# Minibinder design review: a Crp/Fnr family regulator

The target is a Crp/Fnr family transcriptional regulator from Cyanophyceae.

Target sequence: MSSNALTLHPILPPTQVLSHLHSGQLLRIDAPRGSAMIICHRHHAEIAGPGAAIGGVLDIDCYRAIPIGKVALVYPESAMERREAFLVRHQWIESTQRVANYPVPLQRATIILKMLRKYCGAEAFSYLPDDAIAQLVGVLPQTIVTARKHLDRLTRKSVSRTSSIAV

Starting binder: MRFRLSEEELRELARLARRQLAYIFDDEIFAGFDDETFDRAMMRIIRAMRSDGRRHYSPSRIFFRLAEYIRR

The predicted pose of the binder on its target:
């Protein structure tokens, strides 16, 4: 009988999400797979998916939060819940860091775009702001624009090769 | 991406991180560190991260490395 997952509306306006993040409270993302929050900090951005910790010290310097899909923020009431949420956030940070470790900006941009598209699907992916994606992997927004064009060309080639699937 | 926080900002982050680690883990090891030992651990981690010219610095990454260092 305890459905605390609906404490916050999943499509909250950005200012309501941001005020929750700035409250200093540690929160947890309650969302289905394919959903996430992109959190923009002063000098970088991070992405956090279902079960991940958000807010508190982790996001003390955030100024923008961009939901991908339906996202709710809930309070992790126990130490175990807080610890689990902390570790899930770490996994998301390490995954993004592995991409950010590639030395070539266009390579970083291409990899992160492929990962995001696969994770959230083509429709949600198309709405993601290029400047936020650029901050995830430390590139200029123009590099994301260029990488999107390259990815679109590769997708057209792949579709062309597989156009005979029904045969 | 290179480290971008000032020394004053790093010290403030360290104080907040200690309080939040104690809250998250509910573990006396984090609450029992004196300020000097914690500050030295924090500065050691920051120096290590600064030596890597391609790693992103962030409050969250510093926070996780500090948790690892203290629990080792």
């Amino acid at each position: 009988m305890s459905s605390n997952a609906l404490t916050l509306h999943p499509i909250l306006p950005p200012t309501q999400v941001l005020s929750h993040l700035h409250s200093g409270q540690l929160l947890r993302i309650d969302a289905p797979r394919g959903s996430a929050m992109i959190i923009c900090h002063r000098h970088h951005a991070e992405i956090a998916g279902p079960g991940a910790a958000i807010g508190g010290v982790l996001d003390i310097d955030c100024y923008r939060a961009i939901p991908i899909g339906k996202v709710a923020l809930v309070y992790p009431e126990s130490a175990m819940e807080r610890r689990e949420a902390f570790l899930v956030r770490h996994q998301w940070i390490e995954s993004t860091q592995r991409v950010a470790n590639y030395p070539v900006p266009l390579q970083r941009a291409t990899i992160i775009l492929k990962m995001l598209r696969k994770y959230c699907g083509a429709e949600a992916f198309s709405y993601l702001p290029d400047d936020a994606i650029a901050q995830l992997v430390g590139v200029l927004p123009q590099t994301i624009v260029t990488a999107r064009k390259h990815l679109d060309r590769l997708t057209r080639k792949s579709v062309s090769r597989t156009s005979s699937i029904a045969v | 991406m290179r480290f971008r926080l000032s020394e004053e900002e790093l010290r403030e982050l360290a104080r907040l991180a200690r309080r939040q680690l104690a809250y998250i883990f509910d573990d006396e090891i984090f609450a029992g560190f004196d300020d000097e030992t914690f500050d030295r651990a924090m500065m050691r981690i920051i120096r290590a991260m600064r030596s890597d010219g391609r790693r992103h610095y962030s409050p969250s990454r510093i926070f996780f490395r500090l948790a690892e260092y203290i629990r080792r």

All structures and binding outcomes here are computed predictions, not measurements.

## I24->L and S60->R

In the computational screen, I24->L with S60->R is predicted to weaken binding. In the starting design, I24 in helix 1 rests against target L26, R82, R83 and F86, while S60 in helix 4 hydrogen-bonds to target E46 beside L58. The mutant has no reliable pose. Arginine could pair with glutamate in principle, but may be too long for the serine's place. The starting design remains the working design.

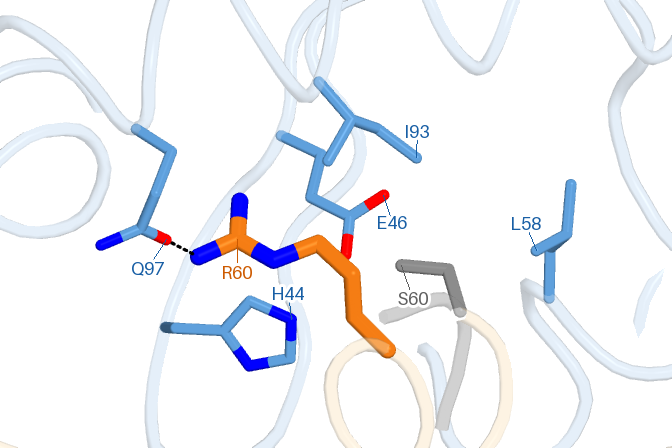
S60->R near target H44, E46 and L58, with the old side chain gray, the new one orange and target residues blue. Dashes in these pictures mark polar contacts in a single prediction; some don't hold up in repeat predictions, and the text doesn't count them.

## L5->Y and F64->V

Predicted binding after L5->Y and F64->V is stronger. Loop residue L5 has no lasting contact, whereas tyrosine lies against target R42 and hydrogen-bonds to D61. In helix 4, F64 touches target L58, F86, R89, H90 and I93; valine keeps only F86 and H90. Binder E68 also gains a hydrogen bond to target H90, though it nears the like-charged E94. The tyrosine may add an anchor and the valine may ease crowding. Both carry forward.

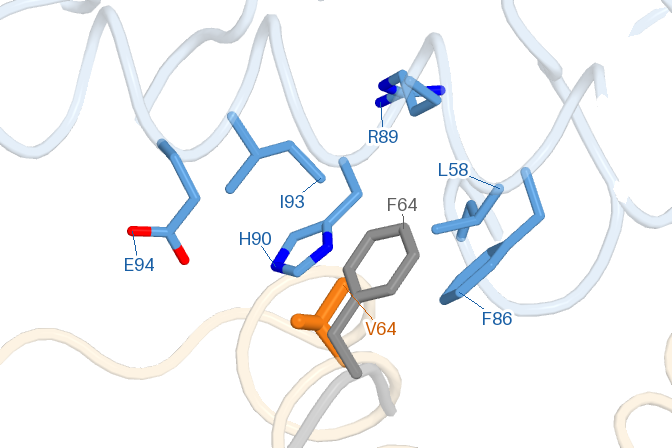
F64->V with target L58, F86, R89, H90 and I93.

## R4->D and F33->Y

When R4->D and F33->Y enter the working design, predicted binding holds about steady. R4 only grazes target R42 and H43, and aspartate makes no stable contact here. Loop position 33 stays off the target with either ring. Neither swap is kept.

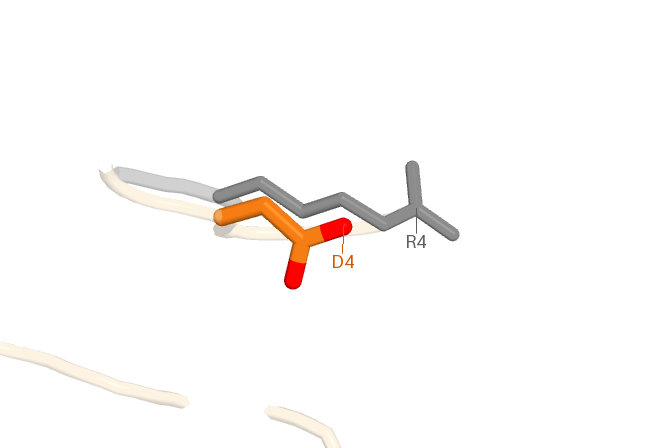
R4->D, with no target residue near enough to draw.

## F3->R and Y23->I

The screen predicts weaker binding for F3->R with Y23->I. Loop residue F3 lies against target H43, and arginine replaces that packing with a backbone hydrogen bond. In helix 1, isoleucine still touches target R82 but loses the backbone hydrogen bond that Y23 makes to it. A new contact between binder L16 and target V57 evidently does not compensate. Losing either aromatic ring could be the cost, and the mutant is dropped.

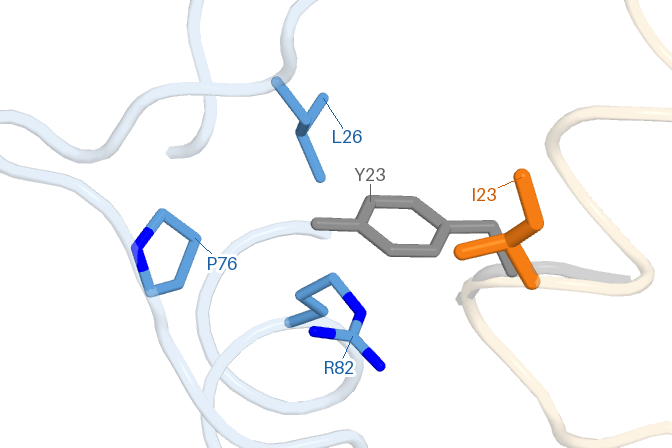
Y23->I with target L26, P76 and R82.

## R4->D and P59->K

Binding after R4->D and P59->K is predicted to be far weaker. P59, at the start of helix 4, sits against target I60 and D61, and the mutant cannot be placed with confidence. Since R4->D was tolerated earlier, suspicion falls on the lysine. Proline suits a helix's first turn, and its compact ring may fit where a long, charged chain does not. The working design stands.

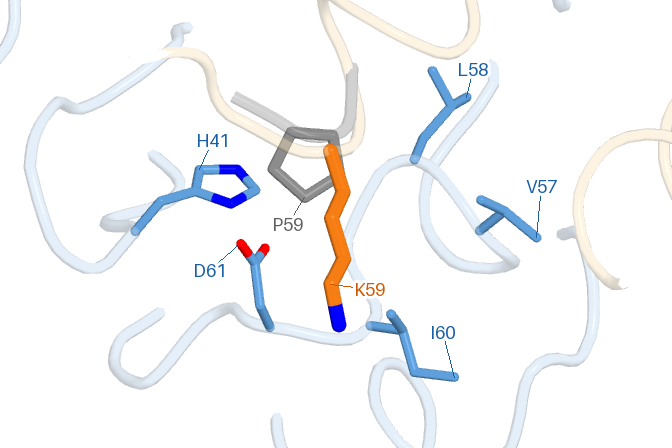
P59->K with target V57, L58, I60 and D61.

## R4->D and F63->V

With R4->D and F63->V in the working design, predicted binding improves. D4 now touches and hydrogen-bonds to target H43, while binder F3 loses its contact there. V63, in helix 4, meets the same target V57, L58 and F86 as the phenylalanine did. Elsewhere, binder Q20 gains a hydrogen bond to the backbone of target G24, L21 reaches target F86, and R61 reaches target I93.

The smaller side chain may let the helices settle closer. R4->D brought no gain in its other pairings, which points toward the valine without isolating it. Both swaps are kept.

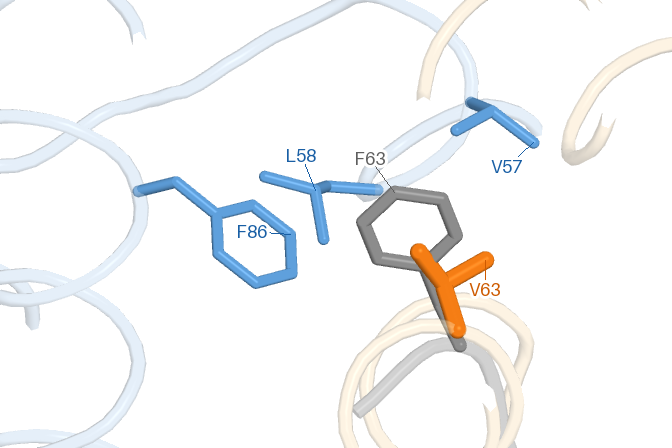
F63->V with target V57, L58 and F86.

## D39->F and R61->K

D39->F with R61->K is predicted to strengthen binding. Position 39, in helix 3, stays clear of the target before and after. In helix 4, R61 lies against target I93 and Q97, whereas lysine hydrogen-bonds to Q97. Its shorter chain may place the charged tip better, although an indirect effect of F39 remains possible. This mutant becomes the working design.

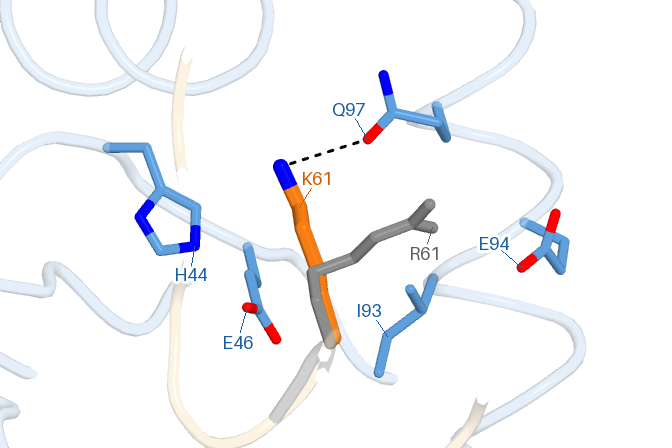
R61->K with target I93, E94 and Q97.

## Y5->H and L13->G

Computed binding after Y5->H and L13->G is weaker. Histidine loses both the tyrosine's packing on target R42 and its hydrogen bond to D61, probably for lack of reach. L13 only brushes target V57, but glycine removes that touch and may loosen helix 1. Binder V64 also loses target I93, while E68 gains a hydrogen bond to target H90 and approaches E94. Neither swap is kept.

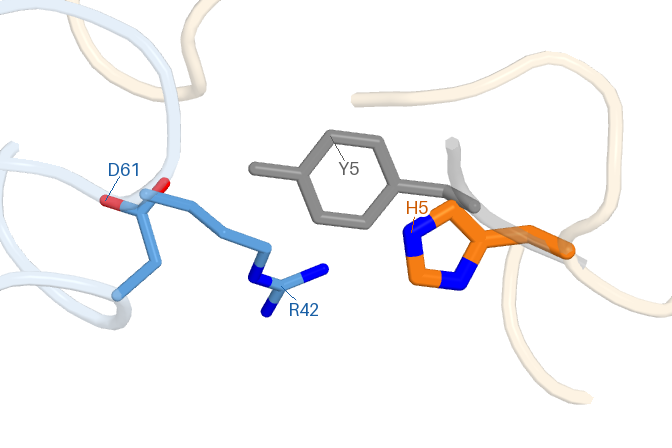
Y5->H with target R42 and D61.

## F25->W and R54->V

When F25->W and R54->V are introduced, modelled binding improves. F25, in helix 1, lies on target R83 and F86. Tryptophan covers R83 and L87 instead and adds a backbone hydrogen bond to R83; its broad ring plausibly suits this partly charged, partly hydrophobic surface. Loop position 54 is marginal, with arginine skimming target Q97 and N101 and valine only Q97. Neighboring R55 gains a hydrogen bond to the backbone of target A100. Both swaps carry forward, their shares unresolved.

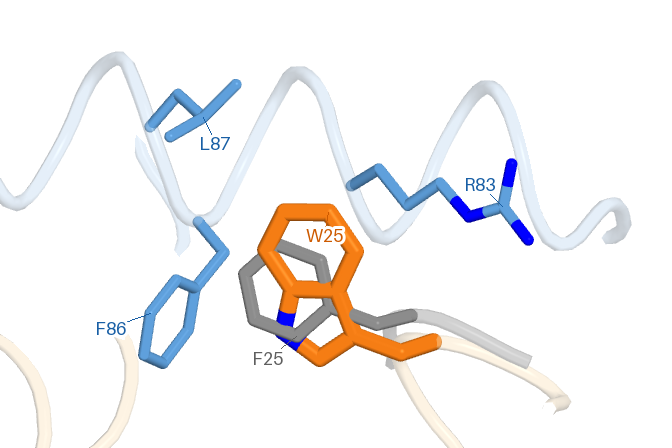
F25->W with target R83, F86 and L87.

## H56->G and Y57->I

The screen predicts essentially unchanged binding for H56->G with Y57->I. Loop residue H56 hydrogen-bonds to the backbone of target H43 and rests on H44, which glycine scarcely reaches. Position 57 has no stable contact either way, and binder R55 gains contact with target R108. The histidine's interactions appear dispensable or offset. The working design is unchanged.

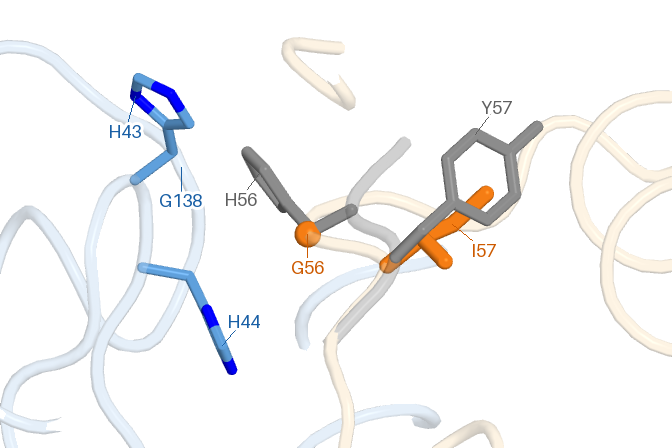
H56->G and Y57->I with target H43, H44 and G138.

## Q20->M and S60->L

Predicted binding after Q20->M and S60->L is far weaker, and no dependable pose emerges. Q20, in helix 1, lies on target G56 and V57 and hydrogen-bonds to the backbones of G24 and V57. S60 bonds to target E46 through its hydroxyl and to L58 backbone to backbone. Neither replacement can reproduce those side-chain bonds, and leucine may also crowd the serine's site. The mutant is discarded.

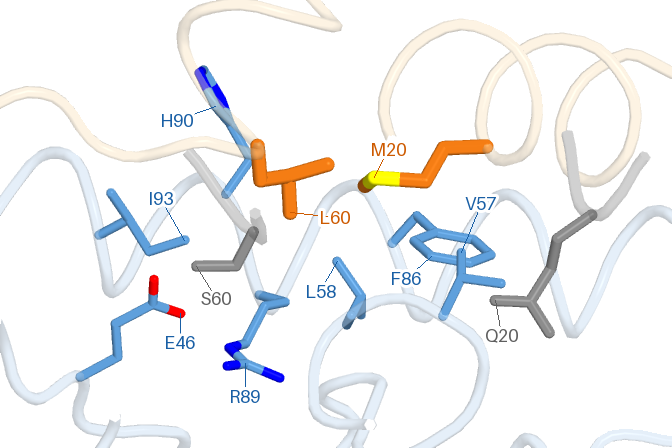
S60->L and Q20->M with target E46, V57, L58 and F86.

## H56->G and E68->D

With H56->G and E68->D, predicted binding holds about steady. Glycine again gives up the histidine's hold on target H43 and H44, and binder R55 again meets target R108. In helix 4, aspartate touches target H90 as glutamate does, so either length seems acceptable. Neither swap is adopted.

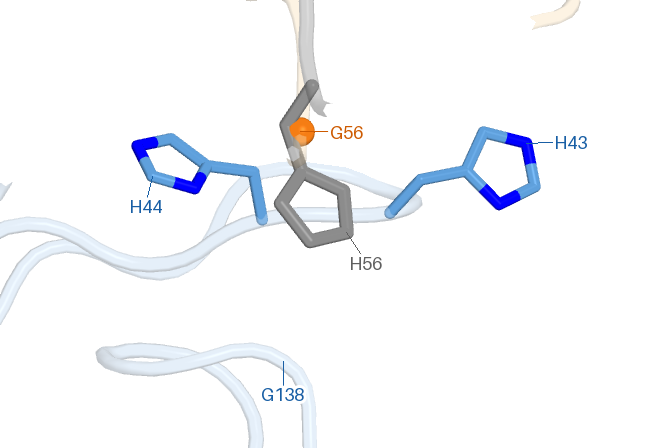
H56->G with target H43, H44 and G138.

## F30->V and R50->E

F30->V with R50->E is predicted to weaken binding greatly. Neither position, in helices 2 and 3 respectively, has a stable target contact before or after, and the only gain is binder V54 touching target Q97. The contacts do not explain the drop. Shrinking a hydrophobic residue or reversing a charge may disturb the binder's own fold. The working design stands.

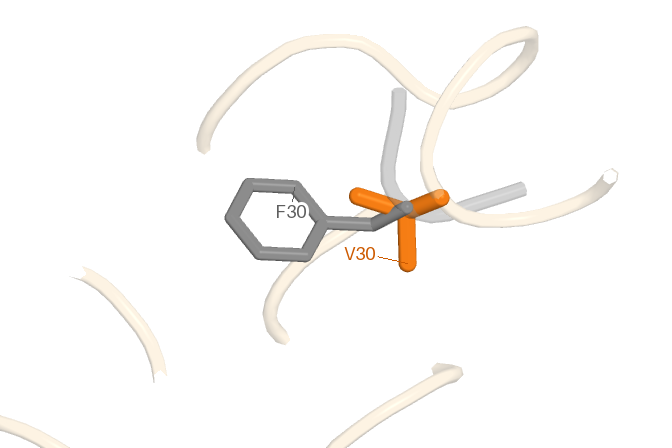
F30->V, with no target residue near enough to draw.

## Q20->F and H56->E

Computed binding after Q20->F and H56->E is about the same. Phenylalanine gives up the glutamine's hydrogen bonds but spreads across target L26, G56, V57, L58 and F86. E56 only grazes target H43. Binder Y23 gains target L26, while S60 loses its backbone bond to target L58 and V63 loses target V57. Added hydrophobic packing seems to balance the losses, and the swaps are not kept.

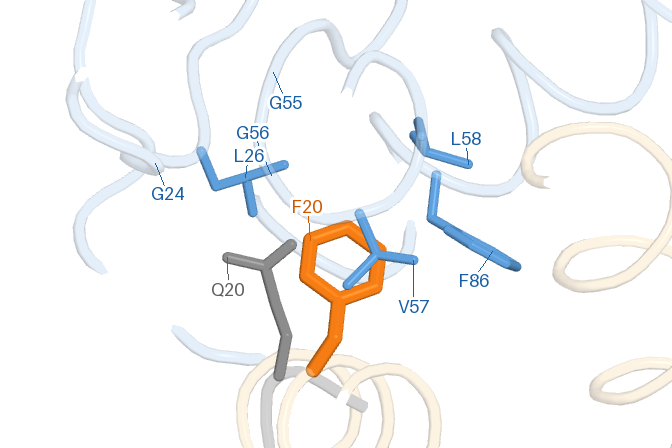
Q20->F with target G24, L26, G56, V57, L58 and F86.

## E9->K and D26->L

When E9->K and D26->L are introduced, predicted binding declines sharply. E9, in helix 1, forms a salt bridge with target R42; lysine loses it and would be repelled by the arginine. Loop residue D26 touches target A79, while leucine makes no stable contact. Binder Y5 also loses its hydrogen bond to target D61. The charge reversal plausibly unsettles that whole corner, though D26->L may contribute. Both are dropped.

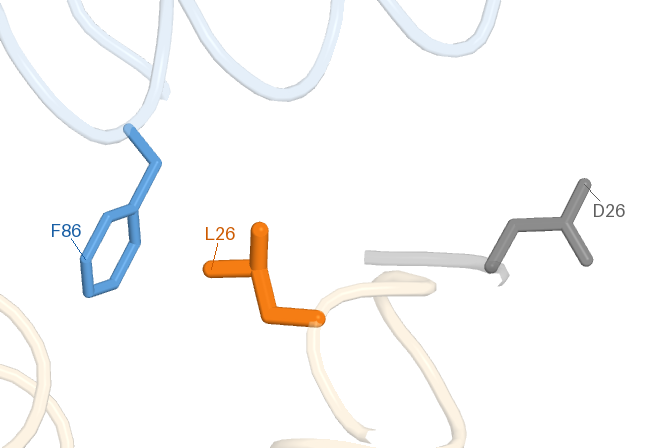
D26->L near target F86, with the old binder laid onto the new pose.

## K61->L and V64->F

The screen predicts far weaker binding for K61->L with V64->F. Leucine touches target Q97 but loses the lysine's hydrogen bond to it and its contact with I93. The restored F64 adds target L58 and R89 to the valine's F86, H90 and I93. Meanwhile binder H56 loses its packing on target H44, S58 its hydrogen bond to H44, and P59 its contact with target D61. The ring may prop helix 4 away from these neighbors, consistent with the earlier gain when it was removed, though neither mutant isolates it. K61 and V64 stay.

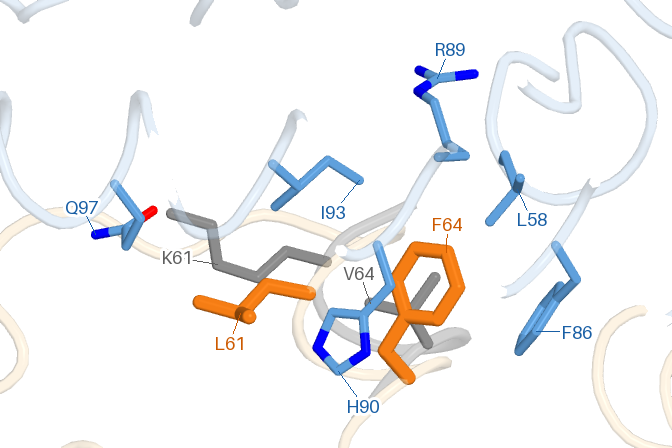
V64->F and K61->L with target L58, F86, R89, H90, I93 and Q97.

## L16->Y and S60->L

Binding after L16->Y and S60->L is predicted to be far weaker, with no credible pose. L16, in helix 1, only skims target V57 and I60, and tyrosine adds bulk there. Leucine at 60 again removes the hydroxyl that bonds to target E46. Every larger replacement for S60 loses the pose, whatever its partner swap, which suggests a tight polar site. Neither swap is kept.

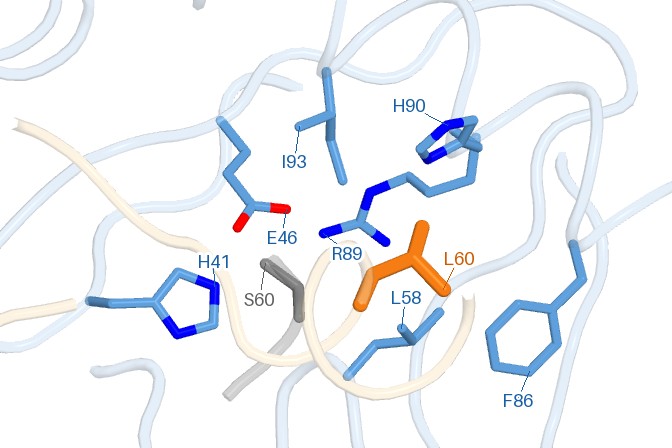
S60->L with target H41, E46, L58 and F86.

## What the target wants

The best design carries R4->D, L5->Y, F25->W, D39->F, R54->V, R61->K, F63->V and F64->V. It has a confidently modelled interface and is predicted to bind far better than the starting design.

Final binder: MRFDYSEEELRELARLARRQLAYIWDDEIFAGFDDETFFRAMMRIIRAMRSDGVRHYSPSKIVVRLAEYIRR

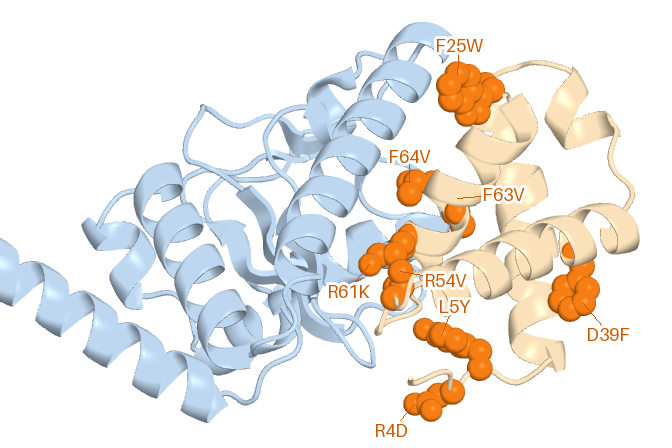
The final complex, with the target pale blue, the binder pale orange and side chains that differ from the start as orange spheres.

The predictions favor a hydrophobic center in which binder helices 1 and 4 cover target V57, L58 and F86. Helix 4 does best with compact side chains: P59 against target I60 and D61, S60 bonding to E46, and valines at 63 and 64. Helix 1 accommodates more bulk, with I24 on target L26 and F86, Y23 on R82, and W25 on R83 and L87. Position 20 accepts either glutamine's hydrogen bonds or phenylalanine's packing.

Around this center, they favor tyrosine at 5 for target R42 and D61, an acid at 9 for R42, and lysine at 61 for target Q97. Binder positions 56 and 68 appear more forgiving.

The predictions disfavor enlarging 59 or 60, restoring the ring at 64, and placing a positive charge at 9. They also argue for keeping D26, and for caution with F30 and R50 despite their lack of target contact. Because the swaps come in pairs, each single-position preference remains an inference.